Reshaping a nanobody against a phasin protein

The surface covered by this nanobody was a mostly helical face of a phasin protein from Erythrobacteraceae. Alanines, methionines and a leucine made much of it nonpolar, while aspartate, glutamine and asparagine side chains offered polar partners.

Target sequence: MDIPTPRFTKPAGQEPRDTSSKLSRQWTAVQDAGQAVAMMAGLAPEKPNSKIRNFPALIKDVEGWRLELAKSHITDMAAMMQPGVAALLAVNARGQDATAAALTLWREYHATREAVLALLPESGKMGPPRSA

Starting nanobody: QVQLQESGGGLVQAGGSLRLSCATSTHLSDILIVAWFRQAPGKEREFVAVLGLRGGSTDYANSVKNRFTISRDNAKNTVYLQMNSLKPEDTAVYYCAALLPPRSPGSRSELDNWGQGTQVTVSS

Backbone model:
Amino acid sequence: MDIPTPRFTKPAGQEPRDTSSKLSRQWTAVQDAGQAVAMMAGLAPEKPNSKIRNFPALIKDVEGWRLELAKSHITDMAAMMQPGVAALLAVNARGQDATAAALTLWREYHATREAVLALLPESGKMGPPRSA
Amino acid sequence: QVQLQESGGGLVQAGGSLRLSCATSTHLSDILIVAWFRQAPGKEREFVAVLGLRGGSTDYANSVKNRFTISRDNAKNTVYLQMNSLKPEDTAVYYCAALLPPRSPGSRSELDNWGQGTQVTVSS
């Protein structure tokens, strides 16, 4: 099932002053939407992923083309997930089963999320320890 | 199970404002999403607004965007719908609903926790 994906509406006269901070807020909102969609699809809980939780710290070390690509992916996820959640809830409110649609939305979210995570450095503060 | 109670509906002239409340029987931290729906006579329930309680995300139906605002007060376990610039088309019974985490492994979350509704009537 194809779910219409309207774009985010930005508040009039308001722009974030810190691109990294705006990106982290969008990321957090998208992850919460992804969790809800996963639960509507009946998916098992994911293993914890420290890159997801640490995104605000890790994105500060991302520059250039990687930063622009991460911005693009997060914007696309937000544009899809916010209205997507609303659409799933509307299906549910009619007494209909939203599982298949939730799974479709989750797969798109998951693929895009993984693309963002691939742009981030590992844990951020030190290089990997060497094996002795 | 969560019990939800709407309040704040009433009669208001076009252009006026109302603030609806959705009081929950649990802490808001136990809830994933609260959403508002409305139903006019002879119509299906339609989506109005949604608030993600963990991340604070919001979305609105196009017909209410920029006029309605969803918010929360954690201390009162209450979610609000501020309705401004009301129109006769906004006349409906307004319901809040909650999406909770699944009760058991392998089950899924659904909107199966609804309030009893509050009537909003907007006159010309």

Residues are numbered sequentially along each chain, not by an antibody scheme. At the start, the binder's Ile33, Phe37, Val50 and Leu111 gathered around target Leu89, and its Leu32, Pro102 and Ser109 around target Met39. CDR2 met target Asp32, and CDR3 reached target Asp97. Nothing was measured in a laboratory: every structure and every effect was computed. Each mutant was made from, and compared with, the best design so far, called the current lead.

1. Swapping in I33L left the nanobody a far weaker predicted binder. In CDR1, Ile33 had rested against target Ala36 and Leu89, and with leucine the complex could not be placed reliably. The two side chains differ in branching rather than size, so shape presumably mattered in this setting. The starting design remained the lead.

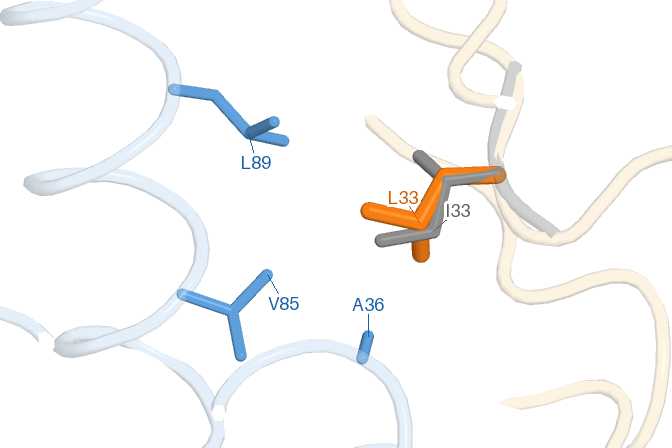
I33L overlaid on the earlier pose, with the old side chain gray, the new one orange, and target Ala36, Val85 and Leu89 blue. In every panel, a dashed line is a polar contact in that particular model; some don't hold up in repeat predictions, and the text doesn't count them.

2. Once S107D was made, the modelled interaction was severely undermined. Ser107 of CDR3 had only grazed target Gly42, yet the mutant had no dependable binding mode and was dropped. A negative charge might have disturbed the binder's neighboring Arg108, but so slight a contact did not explain the loss.

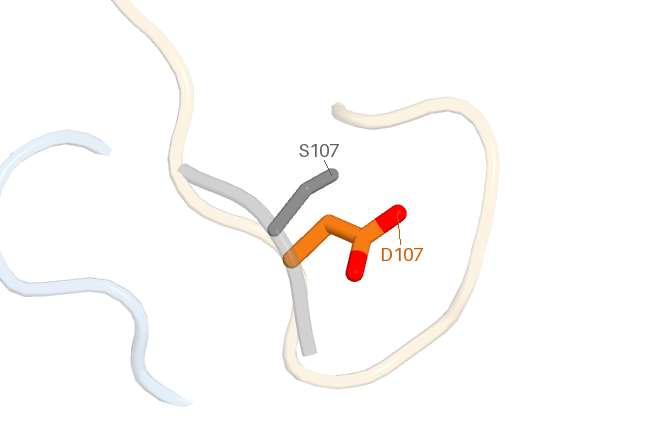
S107D, with no target residue close enough to be drawn.

3. Predicted binding under L32Q, L99S and L111R was greatly impaired. Leu32 of CDR1 had lain against target Met39, while Leu99 and Leu111 of CDR3 had covered target Met40 and Leu89, respectively. No convincing complex formed, and the lead stood. Polar side chains probably suited these greasy partners poorly, although no single replacement could be blamed.

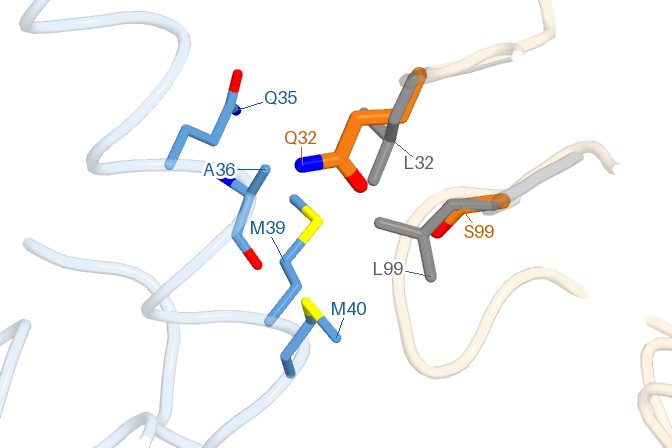
L32Q and L99S overlaid on the earlier pose, near target Gln35, Ala36, Met39 and Met40.

4. The R108K mutant seemed, in the prediction, to bind far less strongly than the current lead. Arg108 of CDR3 had made a salt bridge to target Asp97 and a hydrogen bond to target Thr99, whereas lysine left the binder's position uncertain. Lysine keeps the charge but lacks the broad guanidinium group, which may have been needed to serve both partners. Arginine stayed.

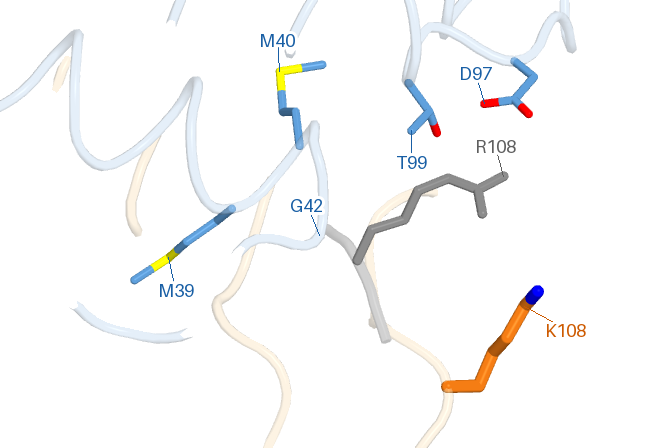
R108K overlaid on the earlier pose, near target Gly42, Asp97 and Thr99.

5. By the model's reckoning, the mutant carrying R108S, S109M and L111D was a much weaker binder than the current lead. It gave up the arginine that paired with target Asp97, enlarged a serine whose backbone bonded to that of target Met39, and put an acid where leucine had met target Leu89. Any of these CDR3 changes could explain why no reliable complex emerged, and none was kept.

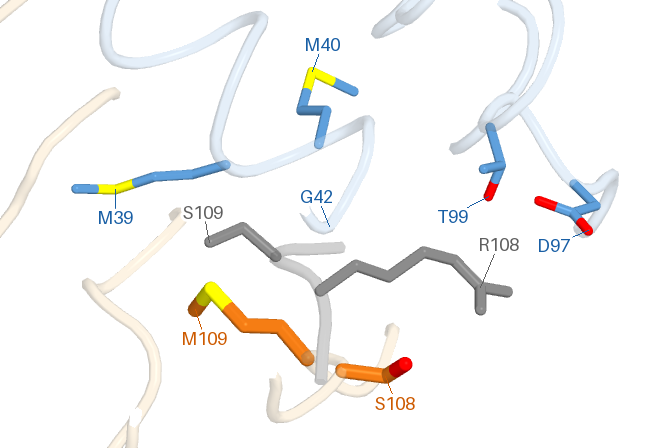
R108S and S109M overlaid on the earlier pose, near target Met39, Asp97 and Thr99.

6. Swapping in R54V, D59H and E110G gave a stronger predicted binder. In CDR2, His59 lay against both Gln82 and Pro83 of the target, where aspartate had reached only the former. Val54 lost the arginine's hydrogen bond to target Gln35, but the backbones of binder Gly56 and Ser57 gained bonds to target Asp32, and Ser57 settled against target Ala29. Position 110 in CDR3 only brushed target Asn92, before and after. A closer CDR2 fit was a plausible cause, though the credit could not be divided. All three replacements entered the lead.

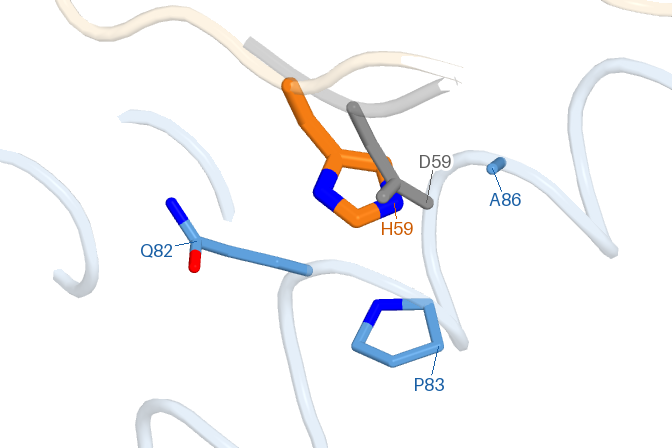
D59H beside target Gln82, Pro83 and Ala86.

7. Once H59D, L99A and L100V were made, the computed interaction was badly undermined, and no trustworthy arrangement remained. The mutant removed the histidine ring from target Gln82 and Pro83 and shortened the side chain covering target Met40. Leu100 of CDR3 had held no steady contact. Lost packing was a likely cause, and the set was discarded.

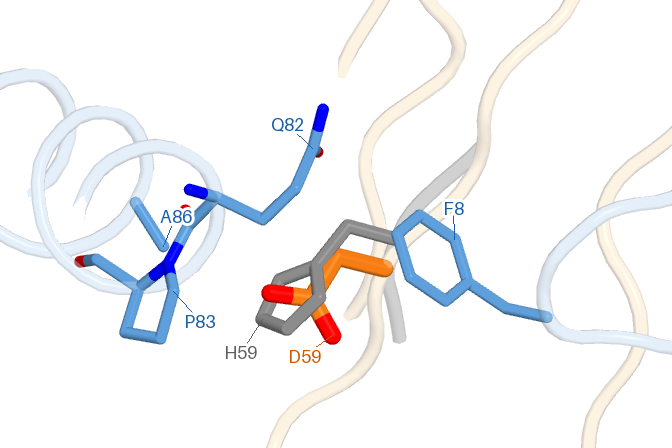
H59D with target Phe8, Gln82, Pro83 and Ala86.

8. Modelled binding under G52N was sharply impaired. Gly52 of CDR2 had been just within reach of target Asp32, and with asparagine the binder found no clear seat. A short polar amide may have been costly to bury there without good hydrogen-bond partners. The lead was unchanged.

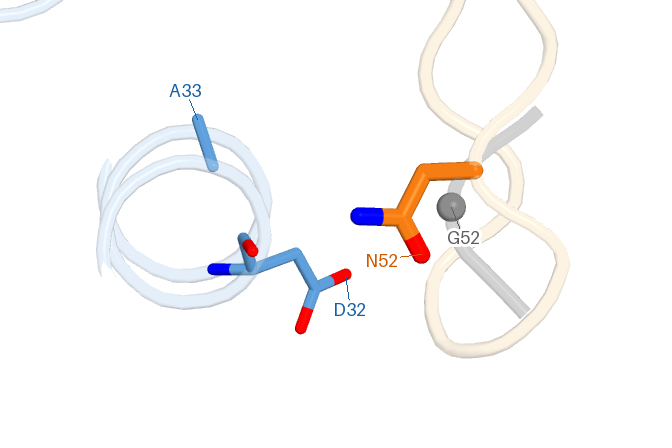
G52N beside target Asp32 and Ala33.

9. With V54A, S57G and L111K, the nanobody appeared in the model to bind much less strongly than the current lead. Val54 had hardly met the target, but Ser57 had bonded to target Asp32 and Leu111 had covered target Leu89. The mutant could not be positioned with confidence and was set aside. Losing the hydroxyl or bringing a charge to a nonpolar patch could each have contributed.

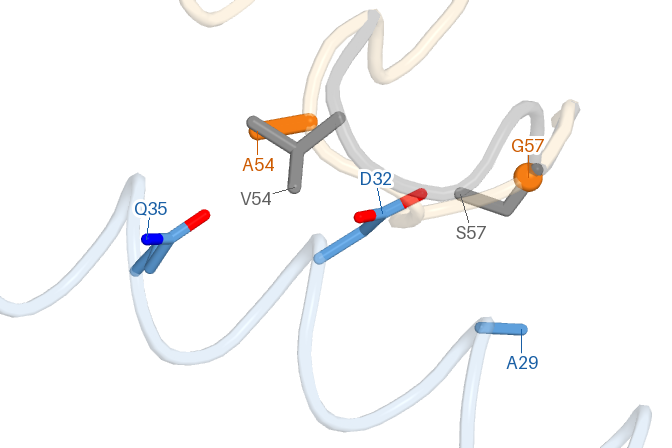
S57G and V54A overlaid on the earlier pose, near target Ala29, Asp32 and Gln35.

10. By the model's reckoning, the L53Y mutant was a weaker binder than the current lead. Neither leucine nor tyrosine at this CDR2 position touched the target consistently, and the binder's Arg108 even gained packing against target Ala41 and Gly42. The contacts did not account for the decline. Leu53 was retained.

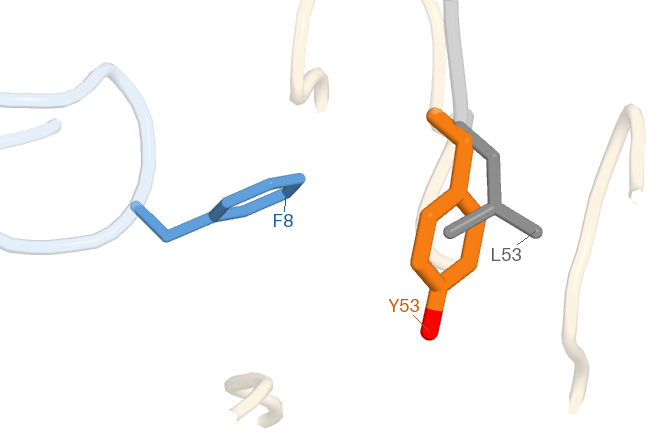
L53Y with target Phe8.

11. Swapping in G52P, G56D and L99K left a far weaker predicted binder, with no credible placement. Both CDR2 glycines had been near target Asp32, Gly56 bonding to it through the backbone, and their replacements may have restricted the loop's shape. Lysine also brought a charge to where Leu99 had met target Met40. These effects could not be separated, and the lead stood.

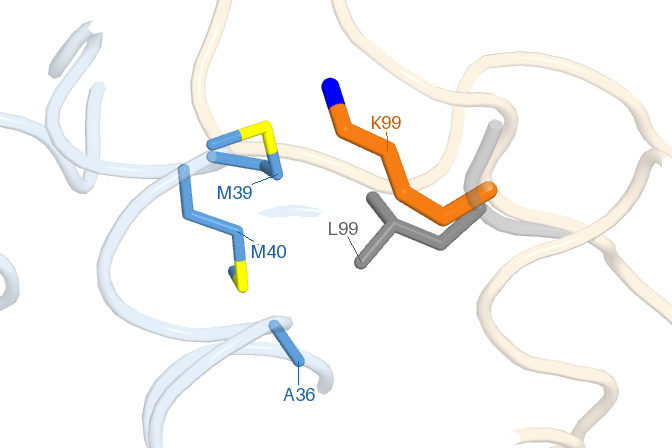
L99K overlaid on the earlier pose, near target Ala36, Met39 and Met40.

12. Once I33L was made in the current lead, the predicted interaction was strengthened. Leu33 kept the contact with target Leu89 and gave up the one with target Ala36, which did not in itself explain a gain. The same replacement had been very damaging in the starting design, so its effect evidently depended on one or more of R54V, D59H and E110G. Leu33 was carried forward.

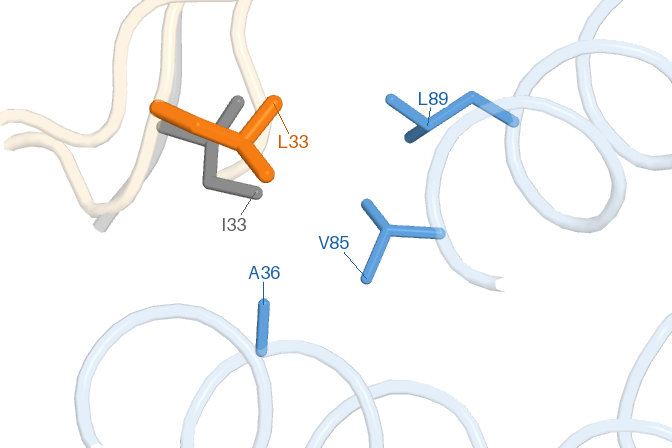
I33L among target Ala36, Val85 and Leu89.

13. Computed binding under S57A was impaired. Alanine still touched target Ala29 but lost the serine's packing and hydrogen bonds with target Asp32. Backbone bonds from binder Gly56 to target Asp32 and from binder Thr58 to target Gln82 also disappeared. One small hydroxyl thus seemed to organize this stretch of CDR2, and serine was kept.

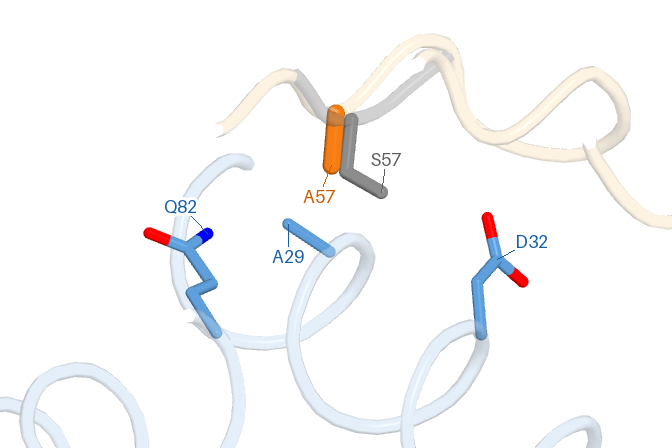
S57A with target Ala29, Asp32 and Gln82.

14. The G52D mutant was predicted to bind far less strongly than the current lead. Where glycine had skimmed target Asp32, aspartate gave no well-defined complex and was rejected. Repulsion between the acids was plausible, but neutral asparagine had also fared badly, suggesting a broader mismatch with short polar side chains.

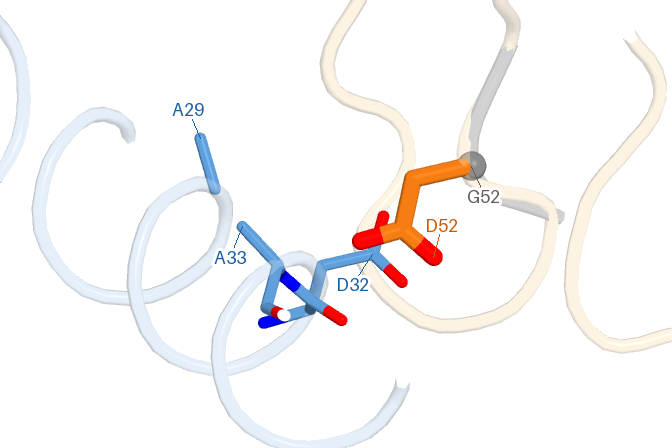
G52D overlaid on the earlier pose, near target Ala29, Asp32 and Ala33.

15. In the model's estimate, the L111F mutant was a much weaker binder than the current lead. Leu111 had fitted against target Leu89 while its backbone bonded to target Asn92, and phenylalanine left the binding mode unresolved. Hydrophobicity alone was apparently insufficient, perhaps because a larger, flat ring could not fit the same space. Leucine stayed.

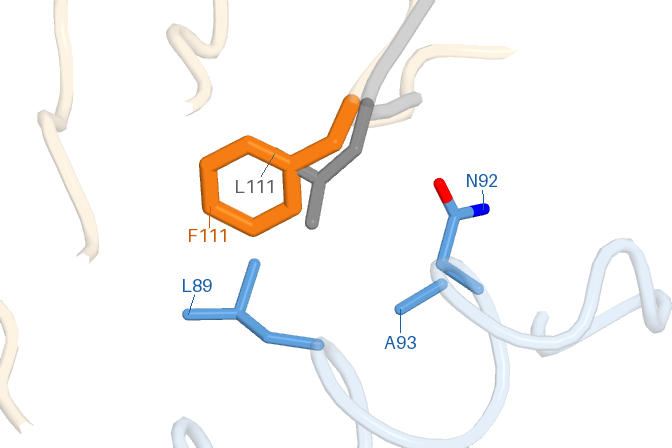
L111F overlaid on the earlier pose, near target Leu89, Asn92 and Ala93.

16. Swapping in G52Y made the nanobody a stronger predicted binder. Glycine had scarcely reached the target, whereas tyrosine lay across its Asp32, Ala33 and Val85. In exchange, binder Val50 lost its packing with target Leu89, while at target Asp32 the binder gave up the Gly56 backbone bond and the Ser57 packing. The ring probably repaid these losses by covering nonpolar surface that asparagine and aspartate could not use. This mutant became the lead.

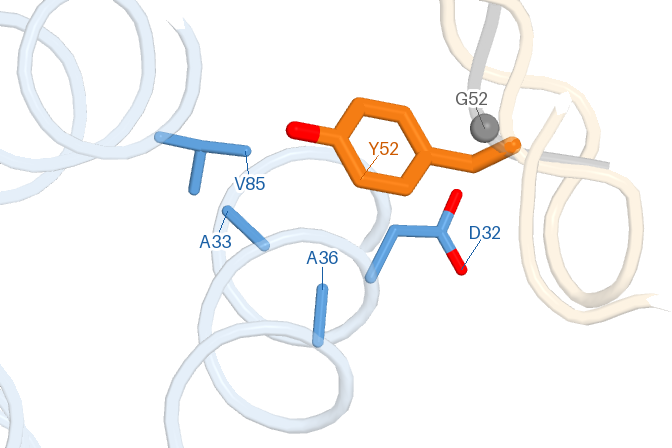
G52Y with target Asp32, Ala33, Ala36 and Val85.

17. Once G55N, P102H and L111Q were made, the modelled interaction was heavily undermined. The backbone of Gly55 had bonded to target Asp32, Pro102 had leaned on target Met39, and Leu111 had met target Leu89 and Asn92. The mutant had no reliable placement and was not kept. Altered loop geometry or lost nonpolar contact could have been responsible.

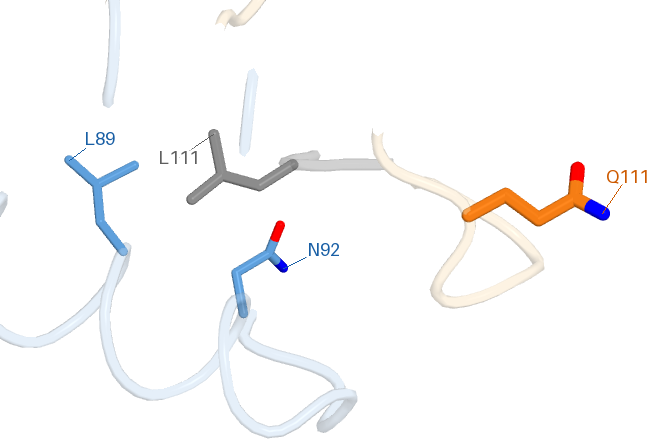
L111Q overlaid on the earlier pose, near target Leu89 and Asn92.

18. Predicted binding under R108L was greatly impaired. Leucine lost the salt bridge to target Asp97 and the hydrogen bond to target Thr99, making only glancing contact with that threonine and with target Met39 through Gly42. Together with the lysine result, this suggested that the site needed both the charge and the hydrogen-bonding geometry of arginine, which was retained.

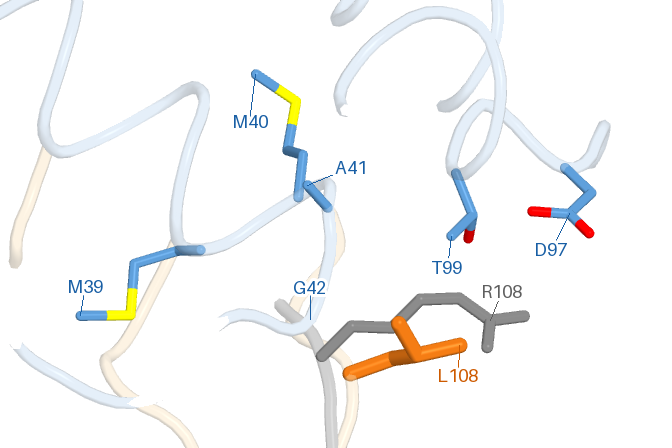
R108L with target Met39, Met40, Ala41, Gly42, Asp97 and Thr99.

The best design overall was mutant 16, which carried I33L, G52Y, R54V, D59H and E110G. Its interface was modelled with confidence, and its predicted binding was far better than that of the starting nanobody.

Final sequence: QVQLQESGGGLVQAGGSLRLSCATSTHLSDILLVAWFRQAPGKEREFVAVLYLVGGSTHYANSVKNRFTISRDNAKNTVYLQMNSLKPEDTAVYYCAALLPPRSPGSRSGLDNWGQGTQVTVSS

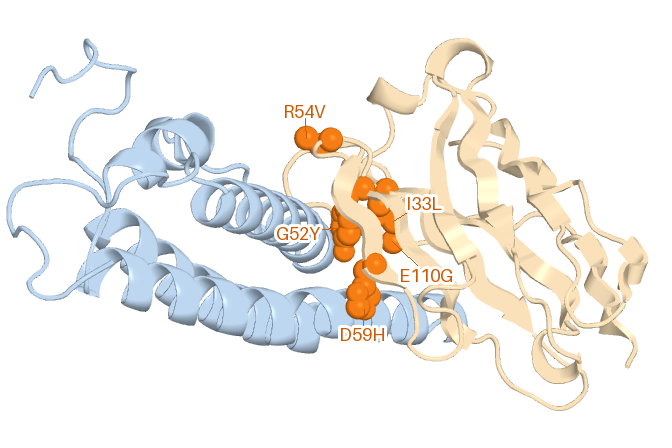
The whole final complex, with the target pale blue, the binder pale orange, and side chains that differ from the start as orange spheres.

For this target, the predictions favored closely fitted nonpolar side chains over the helices. The binder's Leu33, Phe37 and Leu111 surrounded target Leu89, its Leu32, Leu99 and Pro102 covered target Met39 and Met40, and its framework Phe47 and Trp114 lay on target Ala86 and Ala93. Tyrosine at binder position 52 extended this cover to target Ala33 and Val85. Leucine at 33 was preferred only after Val54, His59 and Gly110 were in place, and those three were supported only as a group.

The favored polar anchors were the binder's Arg108, facing target Asp97 and Thr99, and its Ser57, which joined the Gly55 backbone in holding target Asp32. Framework Glu44 also paired with target Arg94, though it was never varied. The predictions argued against lysine or leucine at binder position 108, alanine at 57, short polar residues at 52, phenylalanine at 111, aspartate at 107 and tyrosine at 53. Every combination that made Leu32, Leu99 or Leu111 polar or charged also fared badly, so the predictions favored leaving those leucines in place.